The target is a phage tail protein.

Target sequence: MSATATILDAYCIRAATGTDASVNEAVGALAGKIPLSSIGTSLQDFVASVPQAVAAIDAARGDPDNLYITTSTEGDLDNAVWPGNGSTGTVGSGQTQPLGMTVPVDFVQNVSLWDYDDVSSDDLLGSIRIEESERGQGPIAKLATSAVEGSVYYVTYRVD

Starting minibinder: MSELEELLKFLRELKERVKEDDSITLEEVAEEILNYLQELAKKDPDLANIASNYFNHFVQTGDLEKFIEELEEYEERRSQ

Predicted structure:
Amino acid sequence: MSATATILDAYCIRAATGTDASVNEAVGALAGKIPLSSIGTSLQDFVASVPQAVAAIDAARGDPDNLYITTSTEGDLDNAVWPGNGSTGTVGSGQTQPLGMTVPVDFVQNVSLWDYDDVSSDDLLGSIRIEESERGQGPIAKLATSAVEGSVYYVTYRVD
Amino acid sequence: MSELEELLKFLRELKERVKEDDSITLEEVAEEILNYLQELAKKDPDLANIASNYFNHFVQTGDLEKFIEELEEYEERRSQ
């Protein structure tokens, strides 16, 4: 009855460098587009085919995020489901961070991405909603964006 | 009028525009919503973060009515 999501990767299109028109153009260009399956095209190849997304990657090179992931909507490194143990993963624009973790899904499951800052509050990079109804569809990619931070990520996962 | 009520008004008016003009693309709708949310972030970043999470689902589905419904449900929950 209950499902399990395997969170495969986080692909950073734009690290948290603030909002501007180029971020909005990238998100708009990506909206409603289902990335091609792993059989024919990788997520990275799909993104490279979208000029606005490439421009967003290029604009933010060199300013990485210190990524951690929660299932709670509140950011707290001590409650991270990835990486855990008070760690973060450094990820910059154009880079893929393998995750390889599982979370349960009962109807819906929140997954939130955070940028850690040891001197100020952590910044929400974006959230996705994983649905039990996505069981059996193979790999899925969803955009996680923040209108506050200007971050744009694809999170890939599979629900079984 | 609260910032959430103003956001809902904006989205409902956008929905009517999209209904009346079939030339409006999903790309254009997504950009317009995100522009709104970026301005909202300057006034109410907590609400902007919440709305961004529902917006991320809208970007996947293109379902503006569902986006509005989710925000209306959020409004009901927070007023309890």
């Amino acid at each position: 009855m209950s499902a399990t999501a395997t969170i495969l990767d986080a692909y950073c299109i734009r690290a948290a460098t603030g909002t501007d028109a180029s971020v909005n153009e990238a998100v708009g260009a990506l909206a409603g587009k289902i990335p091609l399956s792993s059989i024919g095209t990788s997520l990275q190849d799909f993104v490279a085919s979208v000029p606005q997304a490439v421009a967003a990657i290029d604009a933010a090179r060199g300013d990485p995020d210190n990524l951690y992931i929660t299932t709670s909507t509140e950011g707290d490194l001590d409650n991270a489901v990835w990486p855990g143990n008070g760690s973060t993963g450094t990820v910059g624009s154009g880079q893929t961070q393998p995750l390889g973790m599982t979370v349960p899904v009962d109807f819906v499951q929140n997954v939130s991405l955070w940028d850690y800052d040891d001197v100020s509050s952590d910044d929400l990079l974006g959230s996705i909603r994983i649905e039990e109804s996505e069981r059996g569809q193979g790999p899925i990619a969803k955009l996680a964006t923040s209108a506050v931070e200007g971050s744009v990520y694809y999170v890939t996962y599979r629900v079984d | 009028m609260s910032e959430l009520e103003e956001l809902l008004k904006f989205l409902r008016e956008l929905k009517e525009r999209v209904k009346e003009d079939d030339s409006i693309t999903l790309e254009e709708v997504a950009e317009e919503i995100l522009n709104y949310l970026q301005e909202l972030a300057k006034k109410d970043p907590d609400l902007a973060n919440i709305a961004s999470n529902y917006f991320n689902h809208f970007v996947q589905t293109g379902d503006l009515e569902k986006f509005i419904e989710e925000l209306e449900e959020y409004e009901e929950r927070r007023s309890q």

Nothing here was measured in an experiment; all structures and binding effects are computed predictions.

Problem: What happens with F55L+Q60L in the binder's third helix?

Solution: The variant ranks far worse, with no reliable pose. Binder F55 had rested against target V27, and Q60 against target K142. Losing either the aromatic ring or the polar amide could be responsible. The starting sequence remains the working design.

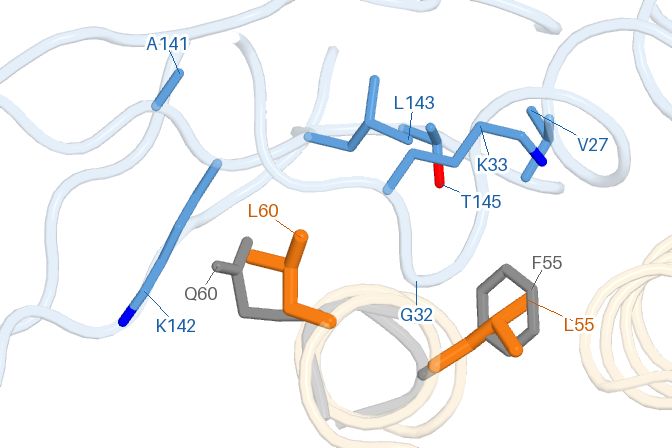
F55L+Q60L overlaid on the earlier pose near target V27 and K142, with old side chains gray, new ones orange and target residues blue. In every panel, a dashed line is a polar contact in that particular model; the text goes by what most predictions agree on, which may be fewer bonds.

Problem: How does N49L+S52I, earlier in that helix, fare?

Solution: Computed binding goes down sharply, and the model cannot place the binder with confidence. N49 had touched target V148, while S52 hydrogen-bonded to the backbone of target A147. Isoleucine's side chain cannot make that bond, though leucine may share the blame.

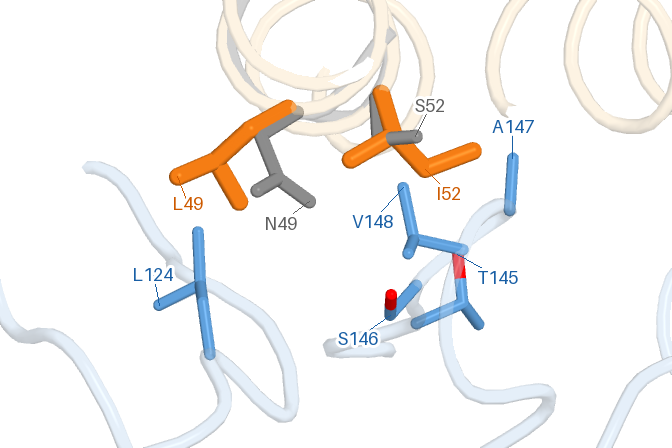
N49L+S52I overlaid on the earlier pose near target A147 and V148.

Problem: What does E70K do in the binder's fourth helix?

Solution: This is expected to be a much weaker binder, and its pose is uncertain. E70 had formed a salt bridge with target R129, a strand residue. Lysine probably turns that attraction into repulsion between positive charges.

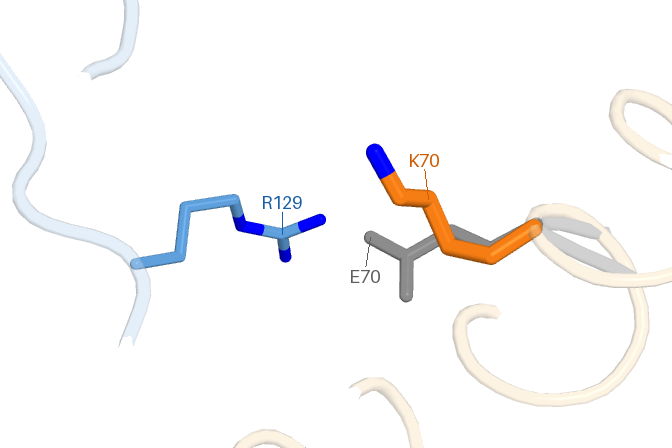
E70K overlaid on the earlier pose beside target R129.

Problem: What about E27D in the binder's second helix?

Solution: By the model, the variant is far less likely to bind. E27 had lain against G28 and A29 in a target helix, but with aspartate no dependable pose emerges. The charge is unchanged, and the old contacts do not explain so large an effect.

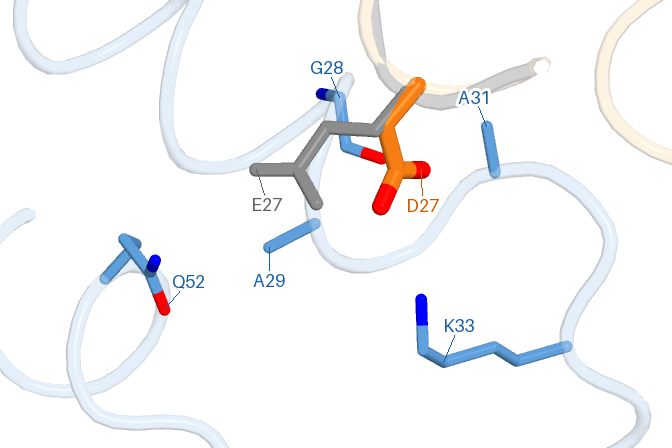
E27D overlaid on the earlier pose near target G28 and A29.

Problem: What follows from V59G in the binder's third helix?

Solution: It ranks far worse. V59 had packed against target A31, with a backbone hydrogen bond to target G32; glycine only grazes G32. Removing the nonpolar side chain probably leaves a gap and may loosen the helix.

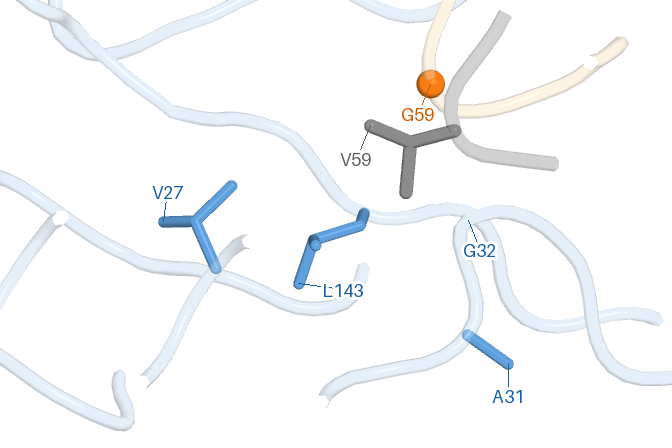
V59G near target V27, A31 and G32.

Problem: How does the binder respond to S52N+H57Y, both in its third helix?

Solution: Computed binding goes up, and this becomes the working design. N52 keeps serine's hydrogen bond to the target's A147 backbone, adds one to the T145 backbone and lies against S146. Y57 still packs on target R129 but trades histidine's hydrogen bond there for one to target E131. Binder E31 also gains contact with target N24. Both new side chains plausibly offer polar groups with longer reach, but neither can take the credit alone.

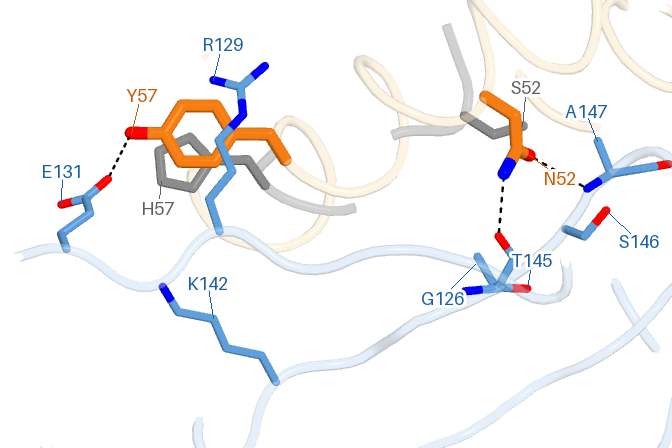
S52N+H57Y with target R129, E131, T145, S146 and A147.

Problem: What is the effect of L37V in the binder's second helix?

Solution: The variant is expected to be a weaker binder, so L37 stays. Either residue touches target A147, but valine is shorter and less suited to a helix, and may fit less snugly. Elsewhere, binder E31 leaves target N24, and Y57 shifts from target E131 to N110 and I128.

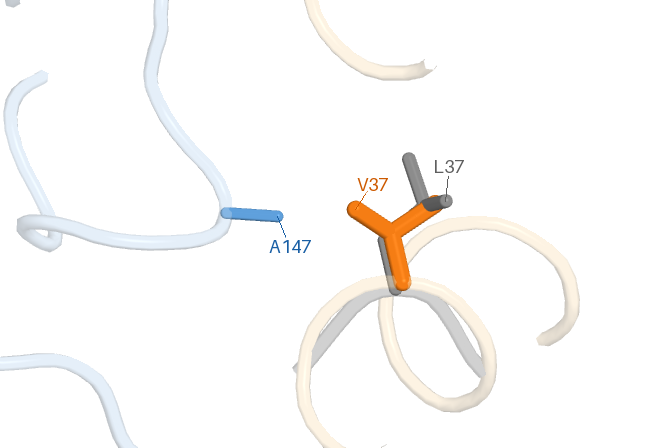
L37V beside target A147.

Problem: What comes of the binder swap F55M?

Solution: Computed binding drops steeply. F55 had packed against target V27 and T145, whereas methionine finds no lasting contact, and binder Q38 slips off target A147. The rigid ring may help shape the binding face in a way a flexible chain cannot.

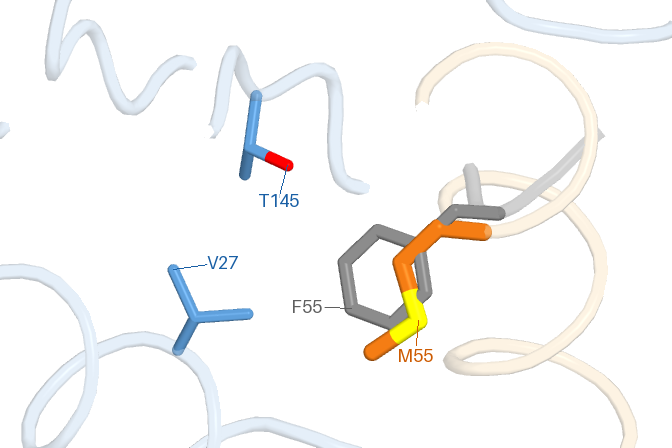
F55M near target V27 and T145.

Problem: Where does V59H+E70W leave the binder?

Solution: It ranks far below the working design, without a trustworthy pose. Histidine brings a polar ring to where V59 met the target's nonpolar A31 and L143, and tryptophan cannot form the salt bridge with target R129. Either swap could be costly.

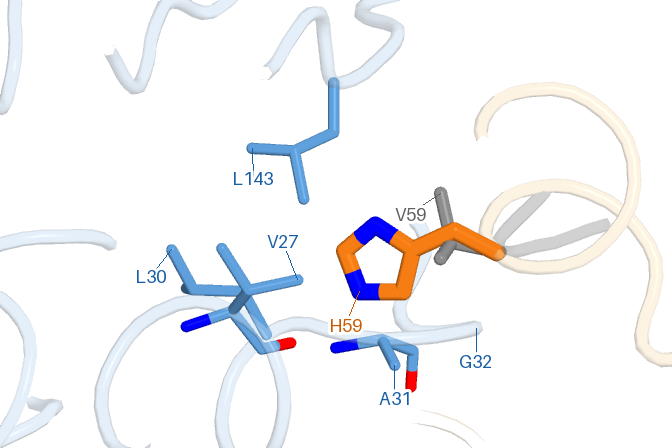
V59H overlaid on the earlier pose near target A31, G32 and L143.

Problem: How does Y57F+Q60Y play out in the binder's third helix?

Solution: The model finds binding much less likely and settles on no clear pose. Phenylalanine lacks the hydroxyl suited to Y57's bond with target E131. Tyrosine adds a bulky ring where Q60 lay against target K142 and hydrogen-bonded to the L143 backbone. Their separate effects are unknown.

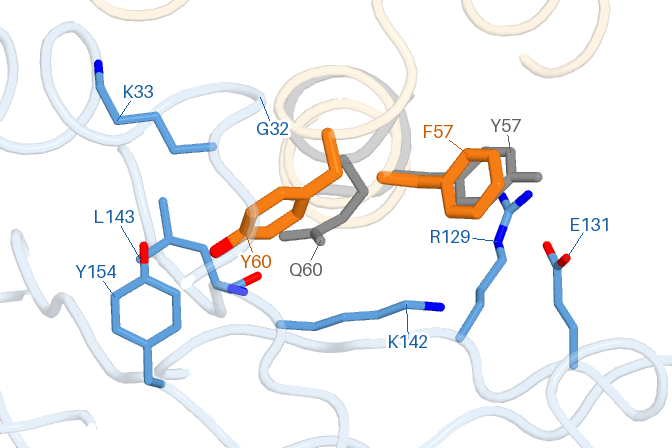
Y57F+Q60Y overlaid on the earlier pose near target E131, K142 and L143.

Problem: What happens with E31D+L37W in the binder's second helix?

Solution: A much weaker binder is expected. D31 no longer reaches target N24, while W37 still touches target A147. Binder Q38 loses its packing on target T19 and A147, and binder E27 leaves target A29. The shorter acid, the larger ring or both may shift this helix.

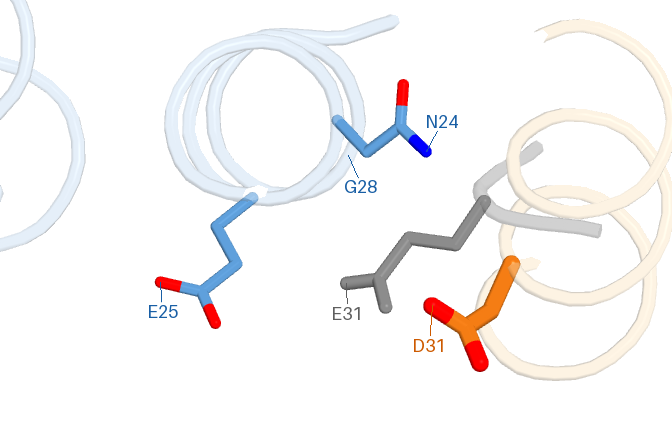
E31D near target N24, E25 and G28.

Problem: What does L26F do in the same binder helix?

Solution: Computed binding is about the same. Phenylalanine rests on target A31 just as leucine does, suggesting that the position has room for a ring but gains nothing from it. The working design keeps L26.

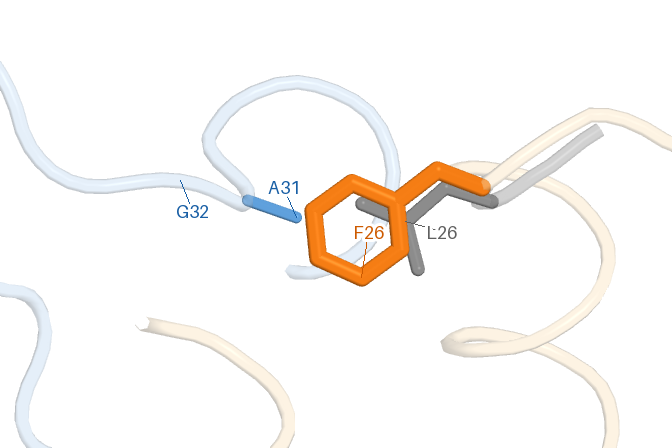
L26F beside target A31 and G32.

Problem: How does the binder fare with E27A+F55V?

Solution: The variant ranks far worse. Binder A27 keeps target G28 but loses A29, and V55 makes no persistent contact. Binder Q38 loses its hydrogen bond to target N24, while binder E31 moves near the like-charged target E25. The trouble at 55 echoes F55M, though alanine may contribute.

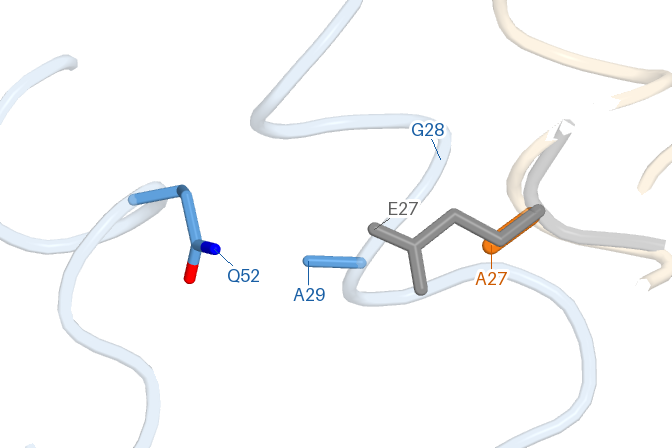
E27A near target G28 and A29.

Problem: What results from E27P+N52D in the binder?

Solution: It is less likely to bind, by the model. P27 touches target G28 but not A29. D52 hydrogen-bonds to target S146 and the A147 backbone but loses the T145 backbone, perhaps because aspartate lacks asparagine's donor group. Proline may also strain its helix, so the cause is unresolved.

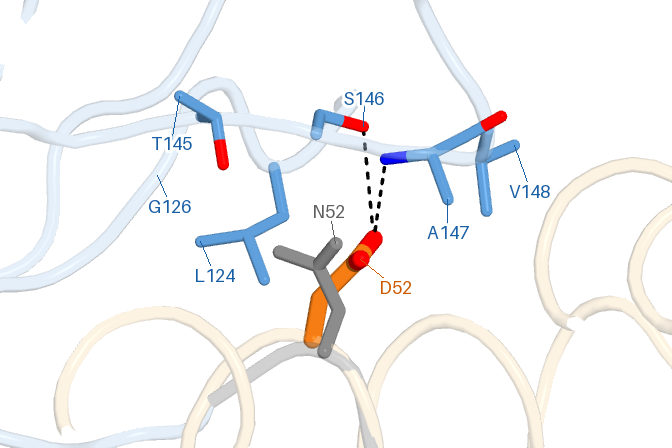
N52D with target T145, S146 and A147.

Problem: What about N52H+Y57H in the binder's third helix?

Solution: Computed binding falls a long way, and no convincing pose remains. N52 had bonded to the target backbone at T145 and A147, and Y57 to target E131. Histidine may match neither the compact amide's geometry nor tyrosine's reach, but the pair cannot tell us which matters more.

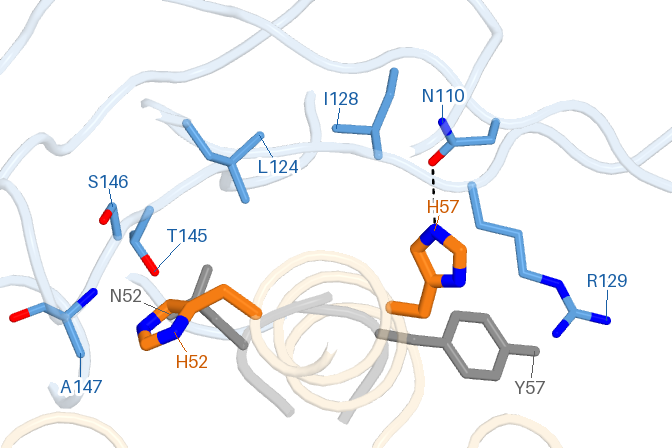
N52H+Y57H near target R129, T145 and A147.

Problem: What is the effect of the binder swap V59L?

Solution: The variant is expected to be a stronger binder and becomes the working design. L59 packs on target V27, giving up valine's contacts with target A31, G32 and L143. Binder F55 leaves target V27 and T145. Binder N56 gains a hydrogen bond to the target's S127 backbone, and Y57 exchanges target E131 for a bond to N110 and packing on I128. Leucine's longer, helix-friendly side chain may seat this helix better.

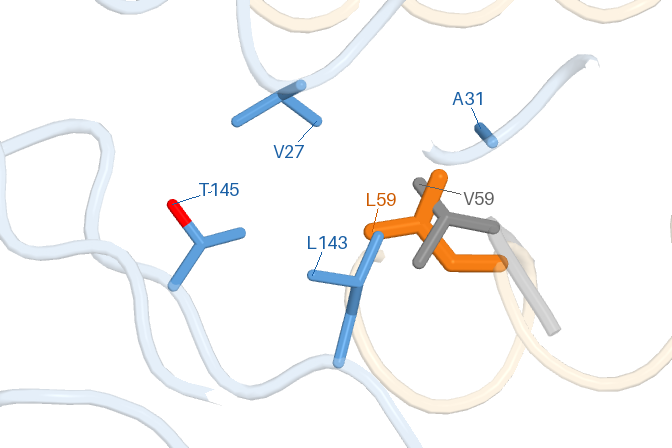
V59L with target V27, A31, L143 and T145.

Problem: How does L34M+N49R, in the binder's second and third helices, compare?

Solution: It ranks far worse. M34 keeps leucine's contacts with target N24, V27 and A147. R49 retains target L124 and adds packing on W114, a salt bridge to E74 and a bond to the T73 backbone. However, binder L26, E31 and N56 lose their packing on target A31, G28 and S127, respectively. The new contacts may come at the expense of the overall fit, though neither swap is isolated.

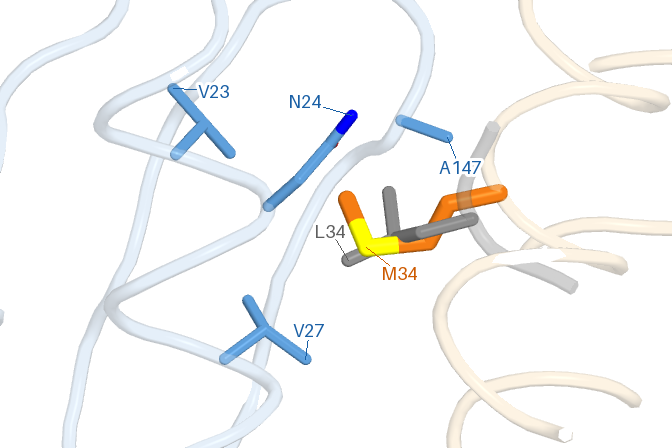
L34M among target V23, N24, V27 and A147.

Problem: What does A41D+N52D do to the binder?

Solution: By the model, binding becomes far less likely. D41 still touches target V148, putting a charge against a nonpolar side chain, which is probably unfavorable. D52 again loses the target's T145 backbone, and binder N56 and Y57 lose their bonds to target S127 and N110. Both swaps may contribute.

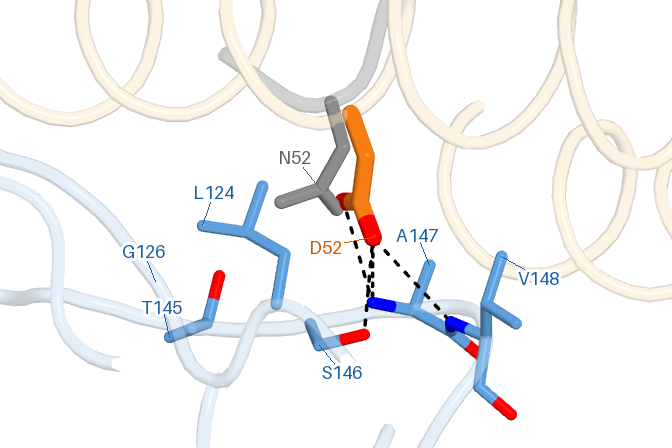
N52D near target T145, S146, A147 and V148.

Problem: What happens with E27L+L34R in the binder's second helix?

Solution: Computed binding goes down heavily. L27 scarcely meets target G28. R34 keeps target A147 and hydrogen-bonds to N24 but loses V27, while binder Q38 loses its own bond to N24. Arginine may suit this largely nonpolar patch poorly, though the swap at 27 could also matter.

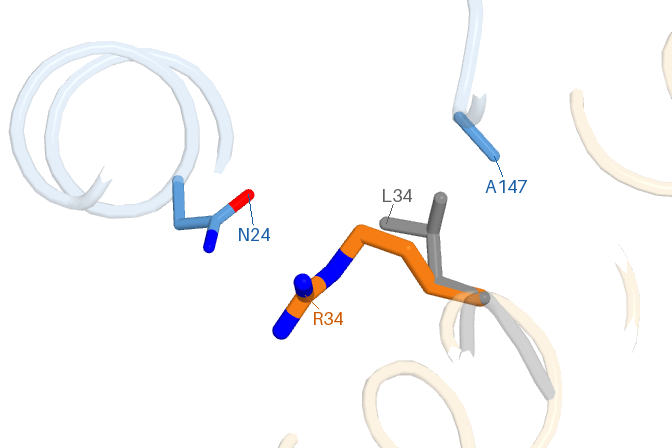
L34R near target N24 and A147, with the earlier binder overlaid on the new pose.

The best design overall carries S52N+H57Y+V59L. It ranks far better than the start, and its interface is predicted with confidence.

Final sequence: MSELEELLKFLRELKERVKEDDSITLEEVAEEILNYLQELAKKDPDLANIANNYFNYFLQTGDLEKFIEELEEYEERRSQ

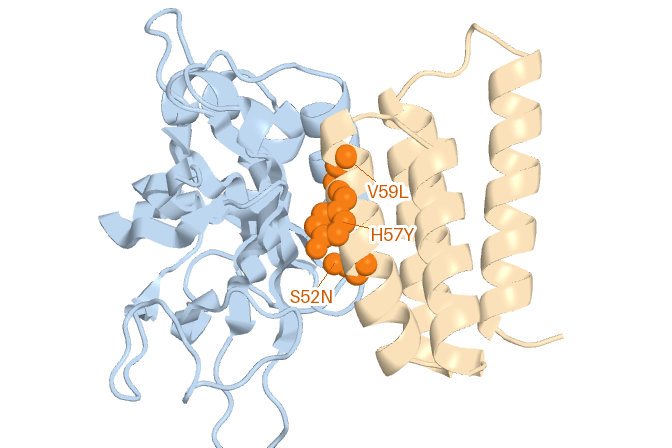
The final complex, with the target pale blue, the binder pale orange and side chains changed from the start as orange spheres.

The predictions favor a binder with nonpolar side chains facing the target's V27, A31, A147 and V148: leucine at 34, 37 and 59, leucine or phenylalanine at 26, and alanine at 41. They also favor keeping F55, possibly as structural support, since it no longer packs on the target.

Along the target's strands, they favor polar groups: N52 for the backbone at T145 and A147, Y57 for N110, I128 and R129, Q60 for K142 and L143, and an acid at 70 for R129. Binder Q38, N53 and N56 supply further hydrogen bonds but were never swapped. Glutamate at 27 and 31 lies against the target's helix.

The clearest swaps to avoid, by the model, are E70K, E27D, V59G, F55M and, less severely, L37V. Charges at 34 or 41, and replacements for N49, N52 or Q60, are also suspect, although that evidence comes only from paired swaps.